Nanobody variants against short-chain-enoyl-CoA hydratase

The nanobody covers a surface of short-chain-enoyl-CoA hydratase made mostly of loops, with parts of nearby strands and helices. Exposed backbone lies there alongside hydrophobic and charged side chains.

Target sequence: MEYNNLIVEKNEGICVIKINRPKSLNALNEEVLCELEWIFDDIKNDSSVKVVILTGEGKAFVAGADIVLMSKMTAGEGATFSAHGNRVFRKIELLNKPVIAAINGFAFGGGCELSMACDLRIASTKAKFGQPEVGLGIIPGHGGTQRLPRIIGVTKAKELIYTGDIIGAEEALSLGLLNKVVEPENLMDEAKTLASRIIKNSMIAVAYGKEVINRGMQVDMDTALSMESNFCGMCFSTKDQKEGMFAFVEKRKAHFIGE

Starting nanobody: EVQLVESGGGLVQPGGSLRLSCAASGFTFNRQDAIGWVRRAPGKGEELVARIALWVGDTSYADSVKGRFTISADISKNTAYLQMNSLRVEDTAVYYCAKGPYQGSDDVGDFDYWGQGTLVTVSS

Computed backbone of the complex, before any changes:
């Protein structure tokens, strides 16, 4: 499929998706949301893709939703736009493959929200983060009111949302928003290295781990642990579990196939 | 009255300096604004010479002025500035202050509100 707003490269189990609207700092609009929906549907069914890296072209990762577009919306259109972005971002979050945000620059509003829909976040030292929506008379509409407090804690999340203040990469790291901060020229290599470290493991076990962590965080502890035990049990029916444990006992390198 | 008001233009010799100011009147700059300085020389099109995204302080410059011009802003004073150093005869133009969303790029079409301009003349 050919994309107007995305550059997609699949190589050696890694799919790199680059948002390519640099003239607008990669601001989200309906077409970008549709294209993200399409590529993530494609990735779900593509056995050659094991890990996804999401990044931006130019100075920004994503600098919010298109302000000019939103300025013309009715309440109903605004709600529909918000709901569409939430469906797409949830699709990313629920994908059975890890998604790494390689945050090359500005991650504001919807961009900060998109990064939080990913499983892992590595950022350039040039990256900046913020939820500035209240300065335009709206709220974060693509999951920021929910994901940000869950990731960095409620108190700091409220401060950032109420003030619209910008934080840099090092502060974002200290708050737990980021896994790592690197120099801009090293960003993609570090993201690919992290992807490769994941890929050498059992990808079916990684997929189960992602699902259990994500779903477990939304229920009580007893339900979460019951779910964990069931998914853990399912690992024992996989070829990868047999290979992993037999390779360990036999003192050889495991060769996982994701099954 | 809602307007952008430029000041600080005038006549200066080659190698000289000028500082342009752009004040918002009747409204306040939003942190999500970008402010640009666009110039129009006689018989030439519009050139975005400098741009600042107010929220992050991110700046960009046309190659023709890089190293010589500096854009800045003070949101609390509702004013943006263009410091023009080492002026050349080819810098002679009407300079416009313009405002748009910070999401824009180096494209003058991304600005949605414009001042009336101030003339800068560089000649001996």

All structures and shifts in binding described here come from computation rather than measurement. Residues are numbered sequentially along each chain, not by an antibody scheme. Each step mutates the baseline, meaning the best nanobody so far.

With asparagine 30 to serine and tyrosine 102 to isoleucine, the modelled complex seems far more loosely bound. In the baseline, Asn30 in CDR1 hydrogen-bonds to the backbone of target Gly135. Tyr102 in CDR3 bonds to the backbone of target Ala63 and nestles among that residue, Leu25, Ile67 and Phe108. The variant has no reliable structure, but isoleucine lacks the ring and hydroxyl that seem to suit this site.

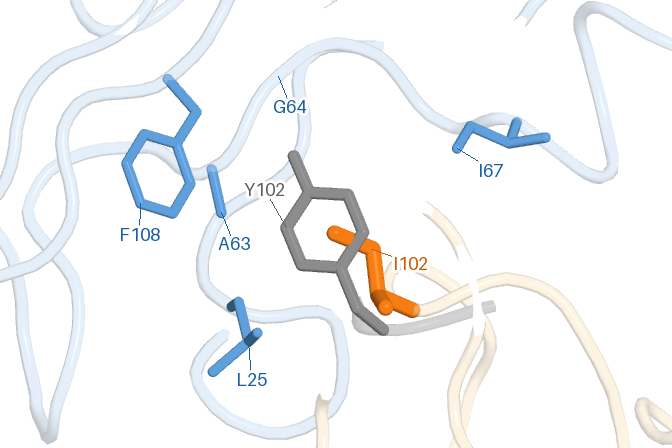
Tyrosine 102 to isoleucine, with the old side chain gray, the new one orange, and target Leu25, Ala63, Ile67 and Phe108 blue. Only one of the repeated predictions is pictured each time, with dashes for its possible hydrogen bonds; the discussion ignores those that don't recur across predictions.

On mutating glutamine 103 to alanine and aspartate 107 to glutamine, both in CDR3, affinity is expected to decrease. Gln103 hydrogen-bonds to the target backbone at Ala63, Ala65 and Ile67, which a methyl side chain cannot do, while Asp107 has no lasting contact. Losing Gln103 is the likelier cause, although the variant cannot be placed with confidence.

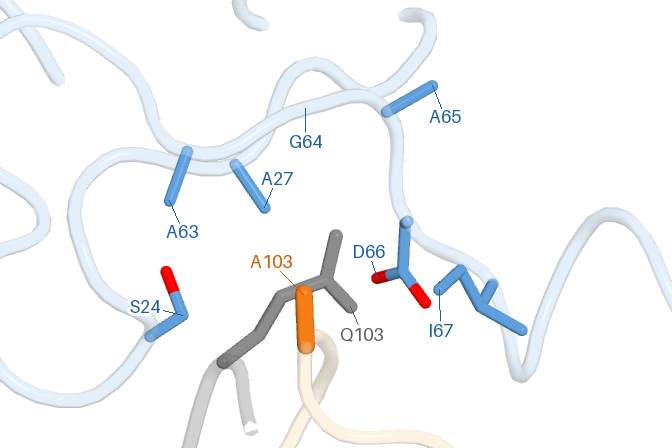
Glutamine 103 to alanine, beside target Ala27 and Ala63 through Ile67.

Predicted affinity following glycine 104 to tyrosine and aspartate 106 to glutamate increases over the baseline. Where Gly104 only grazes target Lys23, the tyrosine lies against target Ser24, Asp66 and Val68 and hydrogen-bonds to Arg21 and Asp66. The longer acid at 106 reaches target Lys59 for a salt bridge. Together these CDR3 gains apparently outweigh binder Ser105 losing its hold on target Lys23 and binder Arg51 nearing the like-charged Lys59. Both mutations enter the baseline.

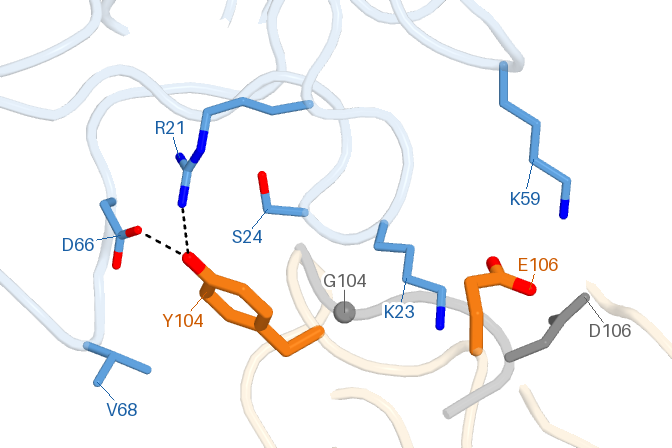
Glycine 104 to tyrosine and aspartate 106 to glutamate, with target Arg21, Ser24, Lys59, Asp66 and Val68.

For the variant with tyrosine 102 to leucine and glutamine 103 to serine, predicted binding deteriorates sharply. No dependable pose emerges. Both original residues bond to the target backbone, and those bonds probably suffer because leucine's side chain is nonpolar and serine's is short.

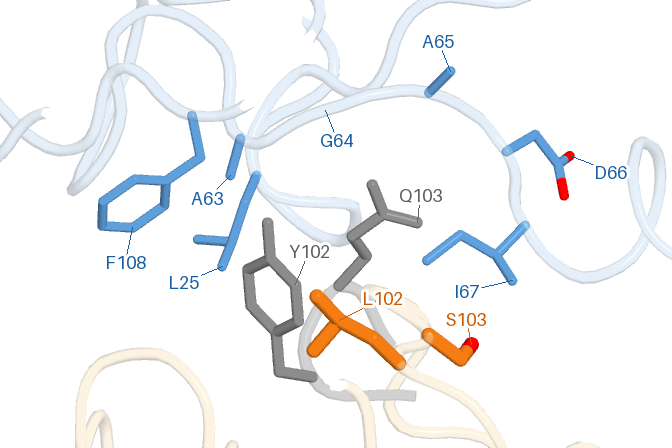
Tyrosine 102 to leucine and glutamine 103 to serine, near target Leu25, Ala63 through Ile67, and Phe108.

With tyrosine 102 to proline and aspartate 107 to glutamate, the predicted complex seems much looser, and its arrangement is uncertain. Asp107 forms a salt bridge with target Lys23 in this baseline, and glutamate keeps that charge. Suspicion therefore falls on proline, which removes the aromatic ring and constrains the CDR3 backbone.

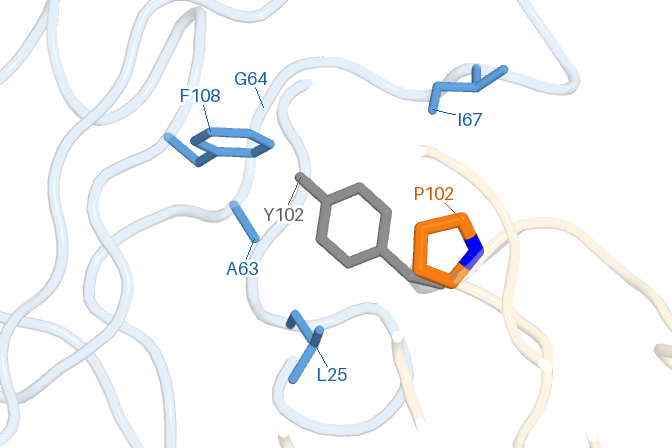
Tyrosine 102 to proline, among target Leu25, Ala63, Ile67 and Phe108.

If aspartate 58 goes to leucine and tyrosine 104 to glutamate, affinity is expected to fall steeply. Leucine cannot keep the salt bridge from Asp58 in CDR2 to target Lys59. Glutamate gives up the ring's packing and could be repelled by target Asp66. Without a trustworthy pose, both explanations remain inferences.

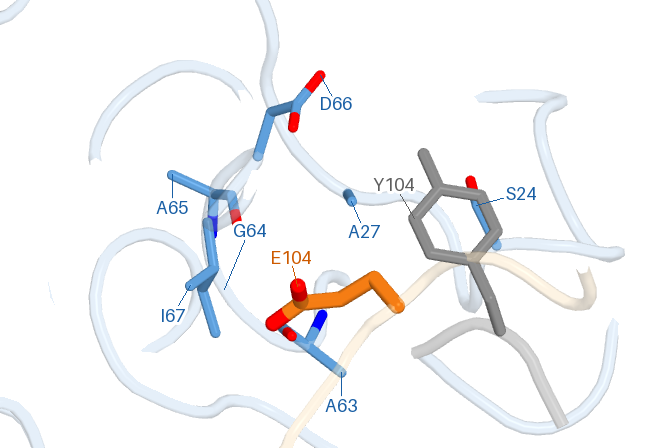
Tyrosine 104 to glutamate, with target Ser24, Ala27 and Ala63 through Ile67.

Computed affinity after glutamine 32 to phenylalanine and alanine 53 to isoleucine rises above the baseline. In CDR1, Gln32 touches target Ile67, Pro132 and Leu136 and bonds to the Pro132 backbone, whereas phenylalanine rests on Pro132, Gly135 and Leu136. In CDR2, Ile53 just reaches target Leu25 and Phe106, where alanine makes no stable contact. Better hydrophobic coverage may explain the gain, even though binder Asn30 loses its hydrogen bond and binder Arg31 its salt bridge to target Asp165. Both mutations are kept.

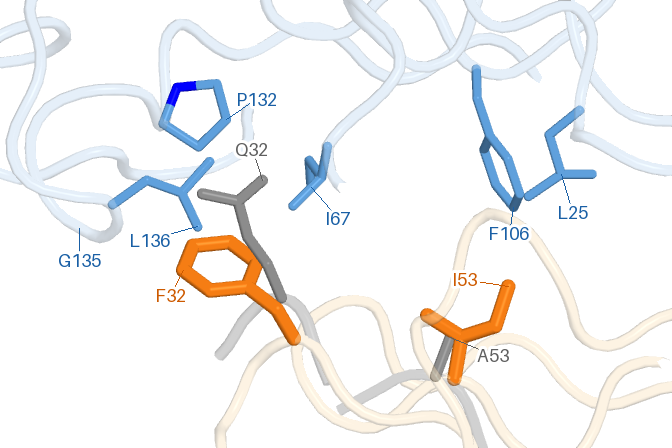
Glutamine 32 to phenylalanine and alanine 53 to isoleucine, with target Leu25, Phe106, Pro132, Gly135 and Leu136.

For the variant with tryptophan 55 to tyrosine and tyrosine 104 to phenylalanine, predicted binding is essentially unchanged. Tyr55 in CDR2 covers target Phe108, Pro132 and Ile166 as tryptophan does, and adds a bond to the Gly164 backbone. Phe104 keeps the packing but loses the bonds to target Arg21 and Asp66. The ring at 104 may matter more than its hydroxyl, unless the two mutations offset each other. The baseline stays.

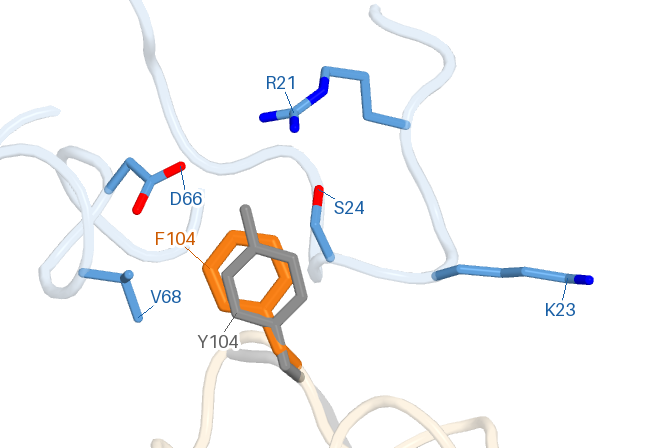
Tyrosine 104 to phenylalanine, beside target Arg21, Ser24, Asp66 and Val68.

With aspartate 107 to tyrosine and aspartate 110 to glycine, the modelled complex seems more tightly bound. Tyr107 still leans on target Lys23, without the salt bridge, and Gly110 gives up a faint contact with that lysine. Binder Gln103 gains a backbone-to-backbone hydrogen bond with target Leu25. The local contacts do not explain the improvement, though CDR3 may settle differently. Both mutations carry forward.

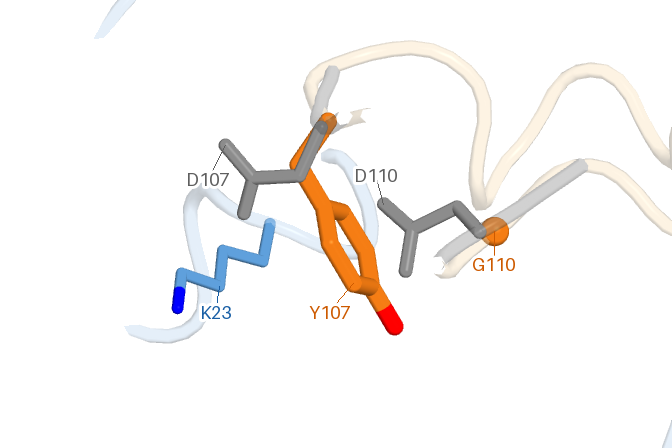
Aspartate 107 to tyrosine and aspartate 110 to glycine, near target Lys23.

On mutating phenylalanine 32 to serine and isoleucine 53 to valine, affinity is expected to decrease greatly. Ser32 merely brushes target Ile67 and Leu136, and Val53 loses the contact that Ile53 now makes with target Phe106. The smaller side chains probably leave both hydrophobic patches poorly covered.

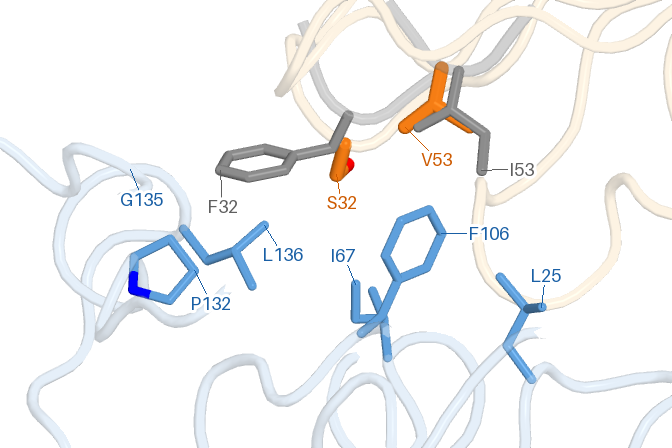
Phenylalanine 32 to serine and isoleucine 53 to valine, with target Ile67, Phe106, Pro132 and Leu136.

Predicted affinity following arginine 51 to tryptophan and tryptophan 55 to valine stays near the baseline. Trp51 in CDR2 removes a positive charge beside target Lys59, which gains a hydrogen bond from binder Ser60. Val55 keeps contact with target Ile166 but loses Phe108 and Pro132. Relieved repulsion may balance the lost packing. Neither mutation is kept.

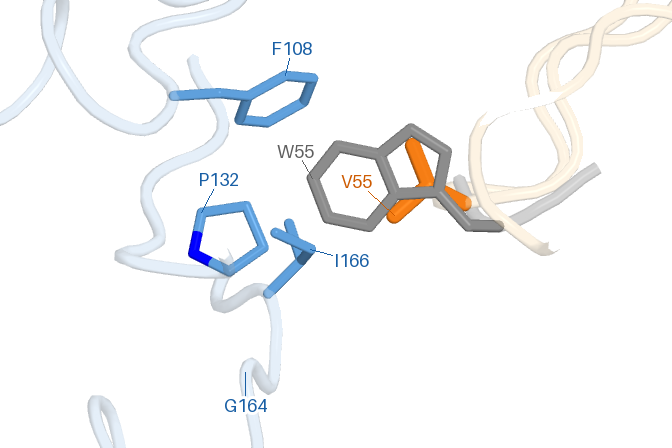
Tryptophan 55 to valine, facing target Phe108, Pro132, Gly164 and Ile166.

For the variant with isoleucine 53 to leucine and aspartate 58 to tyrosine, computed binding deteriorates severely. Both positions still contact target Phe106, but the salt bridge to target Lys59 disappears. That loss may contribute, as may the altered side-chain shapes, but the contacts do not account for so large a drop.

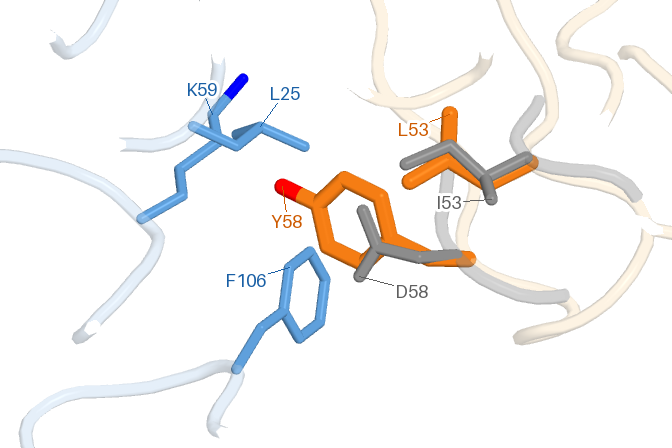
Isoleucine 53 to leucine and aspartate 58 to tyrosine, with target Leu25, Lys59 and Phe106.

With tryptophan 55 to isoleucine and aspartate 58 to isoleucine, the modelled complex seems about as tightly bound. Ile55 retains target Pro132 and Ile166 but loses Phe108. Ile58 sits against target Phe106 and Lys128, while binder Ser60 hydrogen-bonds to target Lys59. The Asp58 salt bridge thus appears replaceable, at least in this combination. The baseline is unchanged.

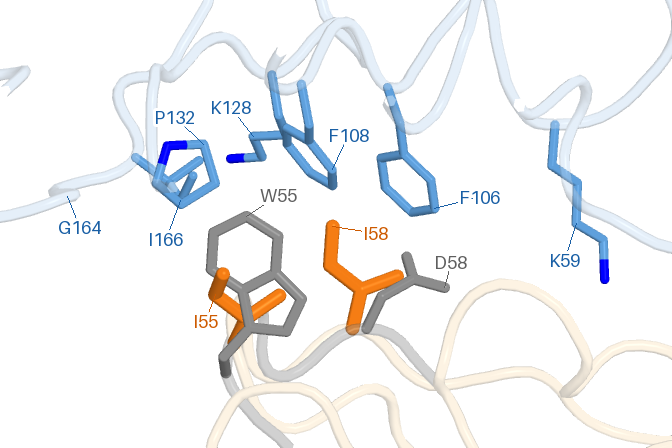
Tryptophan 55 and aspartate 58 each to isoleucine, among target Lys59, Phe106, Phe108, Lys128, Pro132 and Ile166.

If phenylalanine 32 goes to isoleucine and proline 101 to methionine, affinity is predicted to drop sharply. Ile32 holds target Leu136 but misses Pro132 and Gly135, suggesting that hydrophobicity alone is insufficient here. Met101 contacts target Ile67 instead of Val68, and binder Tyr104 loses its bond to target Arg21, so removing the proline may also disturb CDR3.

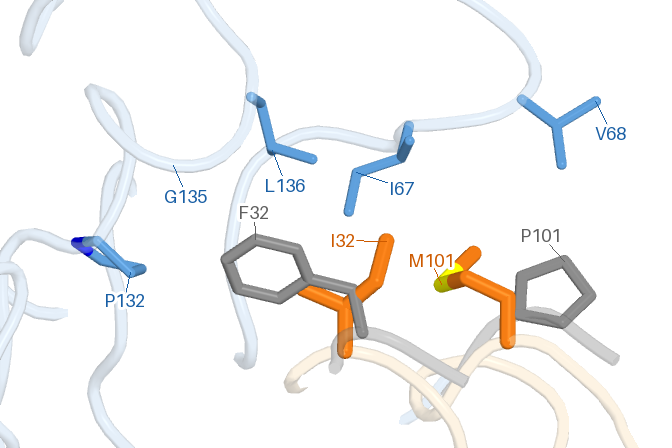
Phenylalanine 32 to isoleucine and proline 101 to methionine, with target Ile67, Val68, Pro132, Gly135 and Leu136.

Computed affinity after aspartate 58 to threonine and tyrosine 104 to leucine falls far below the baseline. Thr58 stays on target Phe106 without the salt bridge. Leu104 touches only target Ser24, losing Arg21, Asp66 and Val68. Since a variant with phenylalanine at 104 holds up, the missing flat ring is a plausible cause, though threonine may share the blame.

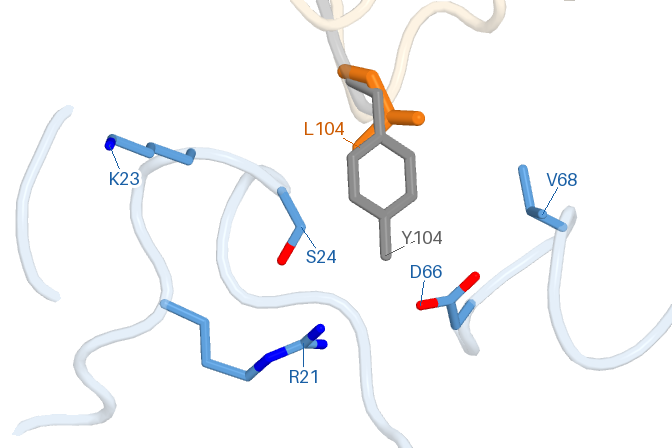
Tyrosine 104 to leucine, beside target Arg21, Ser24, Asp66 and Val68.

The best design of the series carries Phe32, Ile53, Tyr104, Glu106, Tyr107 and Gly110. Its interface is modelled with confidence, and it is predicted to bind far better than the starting nanobody.

Final sequence: EVQLVESGGGLVQPGGSLRLSCAASGFTFNRFDAIGWVRRAPGKGEELVARIILWVGDTSYADSVKGRFTISADISKNTAYLQMNSLRVEDTAVYYCAKGPYQYSEYVGGFDYWGQGTLVTVSS

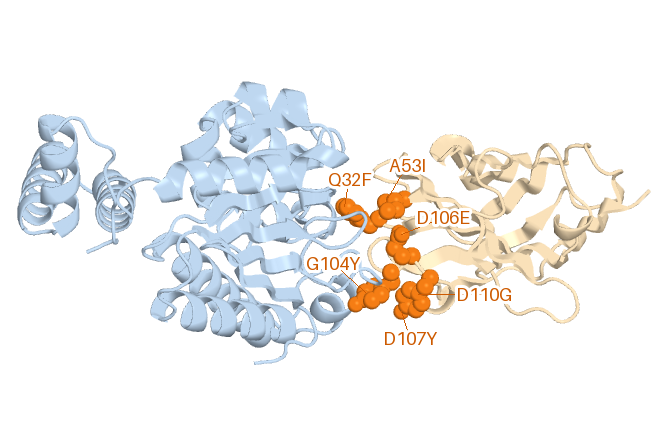
The whole final complex, with the target pale blue, the binder pale orange and the side chains that differ from the start as orange spheres.

The predictions favor a CDR3 with Tyr102 and Gln103 bonding to the target's exposed backbone between Ala63 and Ile67, followed by an aromatic ring at 104 over target Ser24, Asp66 and Val68. They also favor phenylalanine at 32 against target Pro132, Gly135 and Leu136, and isoleucine at 53 against target Phe106. Binder Glu106, Tyr107 and Gly110 accompany gains, with less clear roles. Because the mutations come in pairs, every preference at a single position is an inference.

Binder position 55 appears more tolerant, accepting tyrosine, valine or isoleucine in the combinations tried, all of which keep contact with target Ile166. Position 58 fares well with aspartate or isoleucine, while variants with leucine, tyrosine or threonine there fare poorly. The predictions argue against replacing Tyr102 or Gln103, shrinking Phe32, or putting an acidic or aliphatic side chain at 104.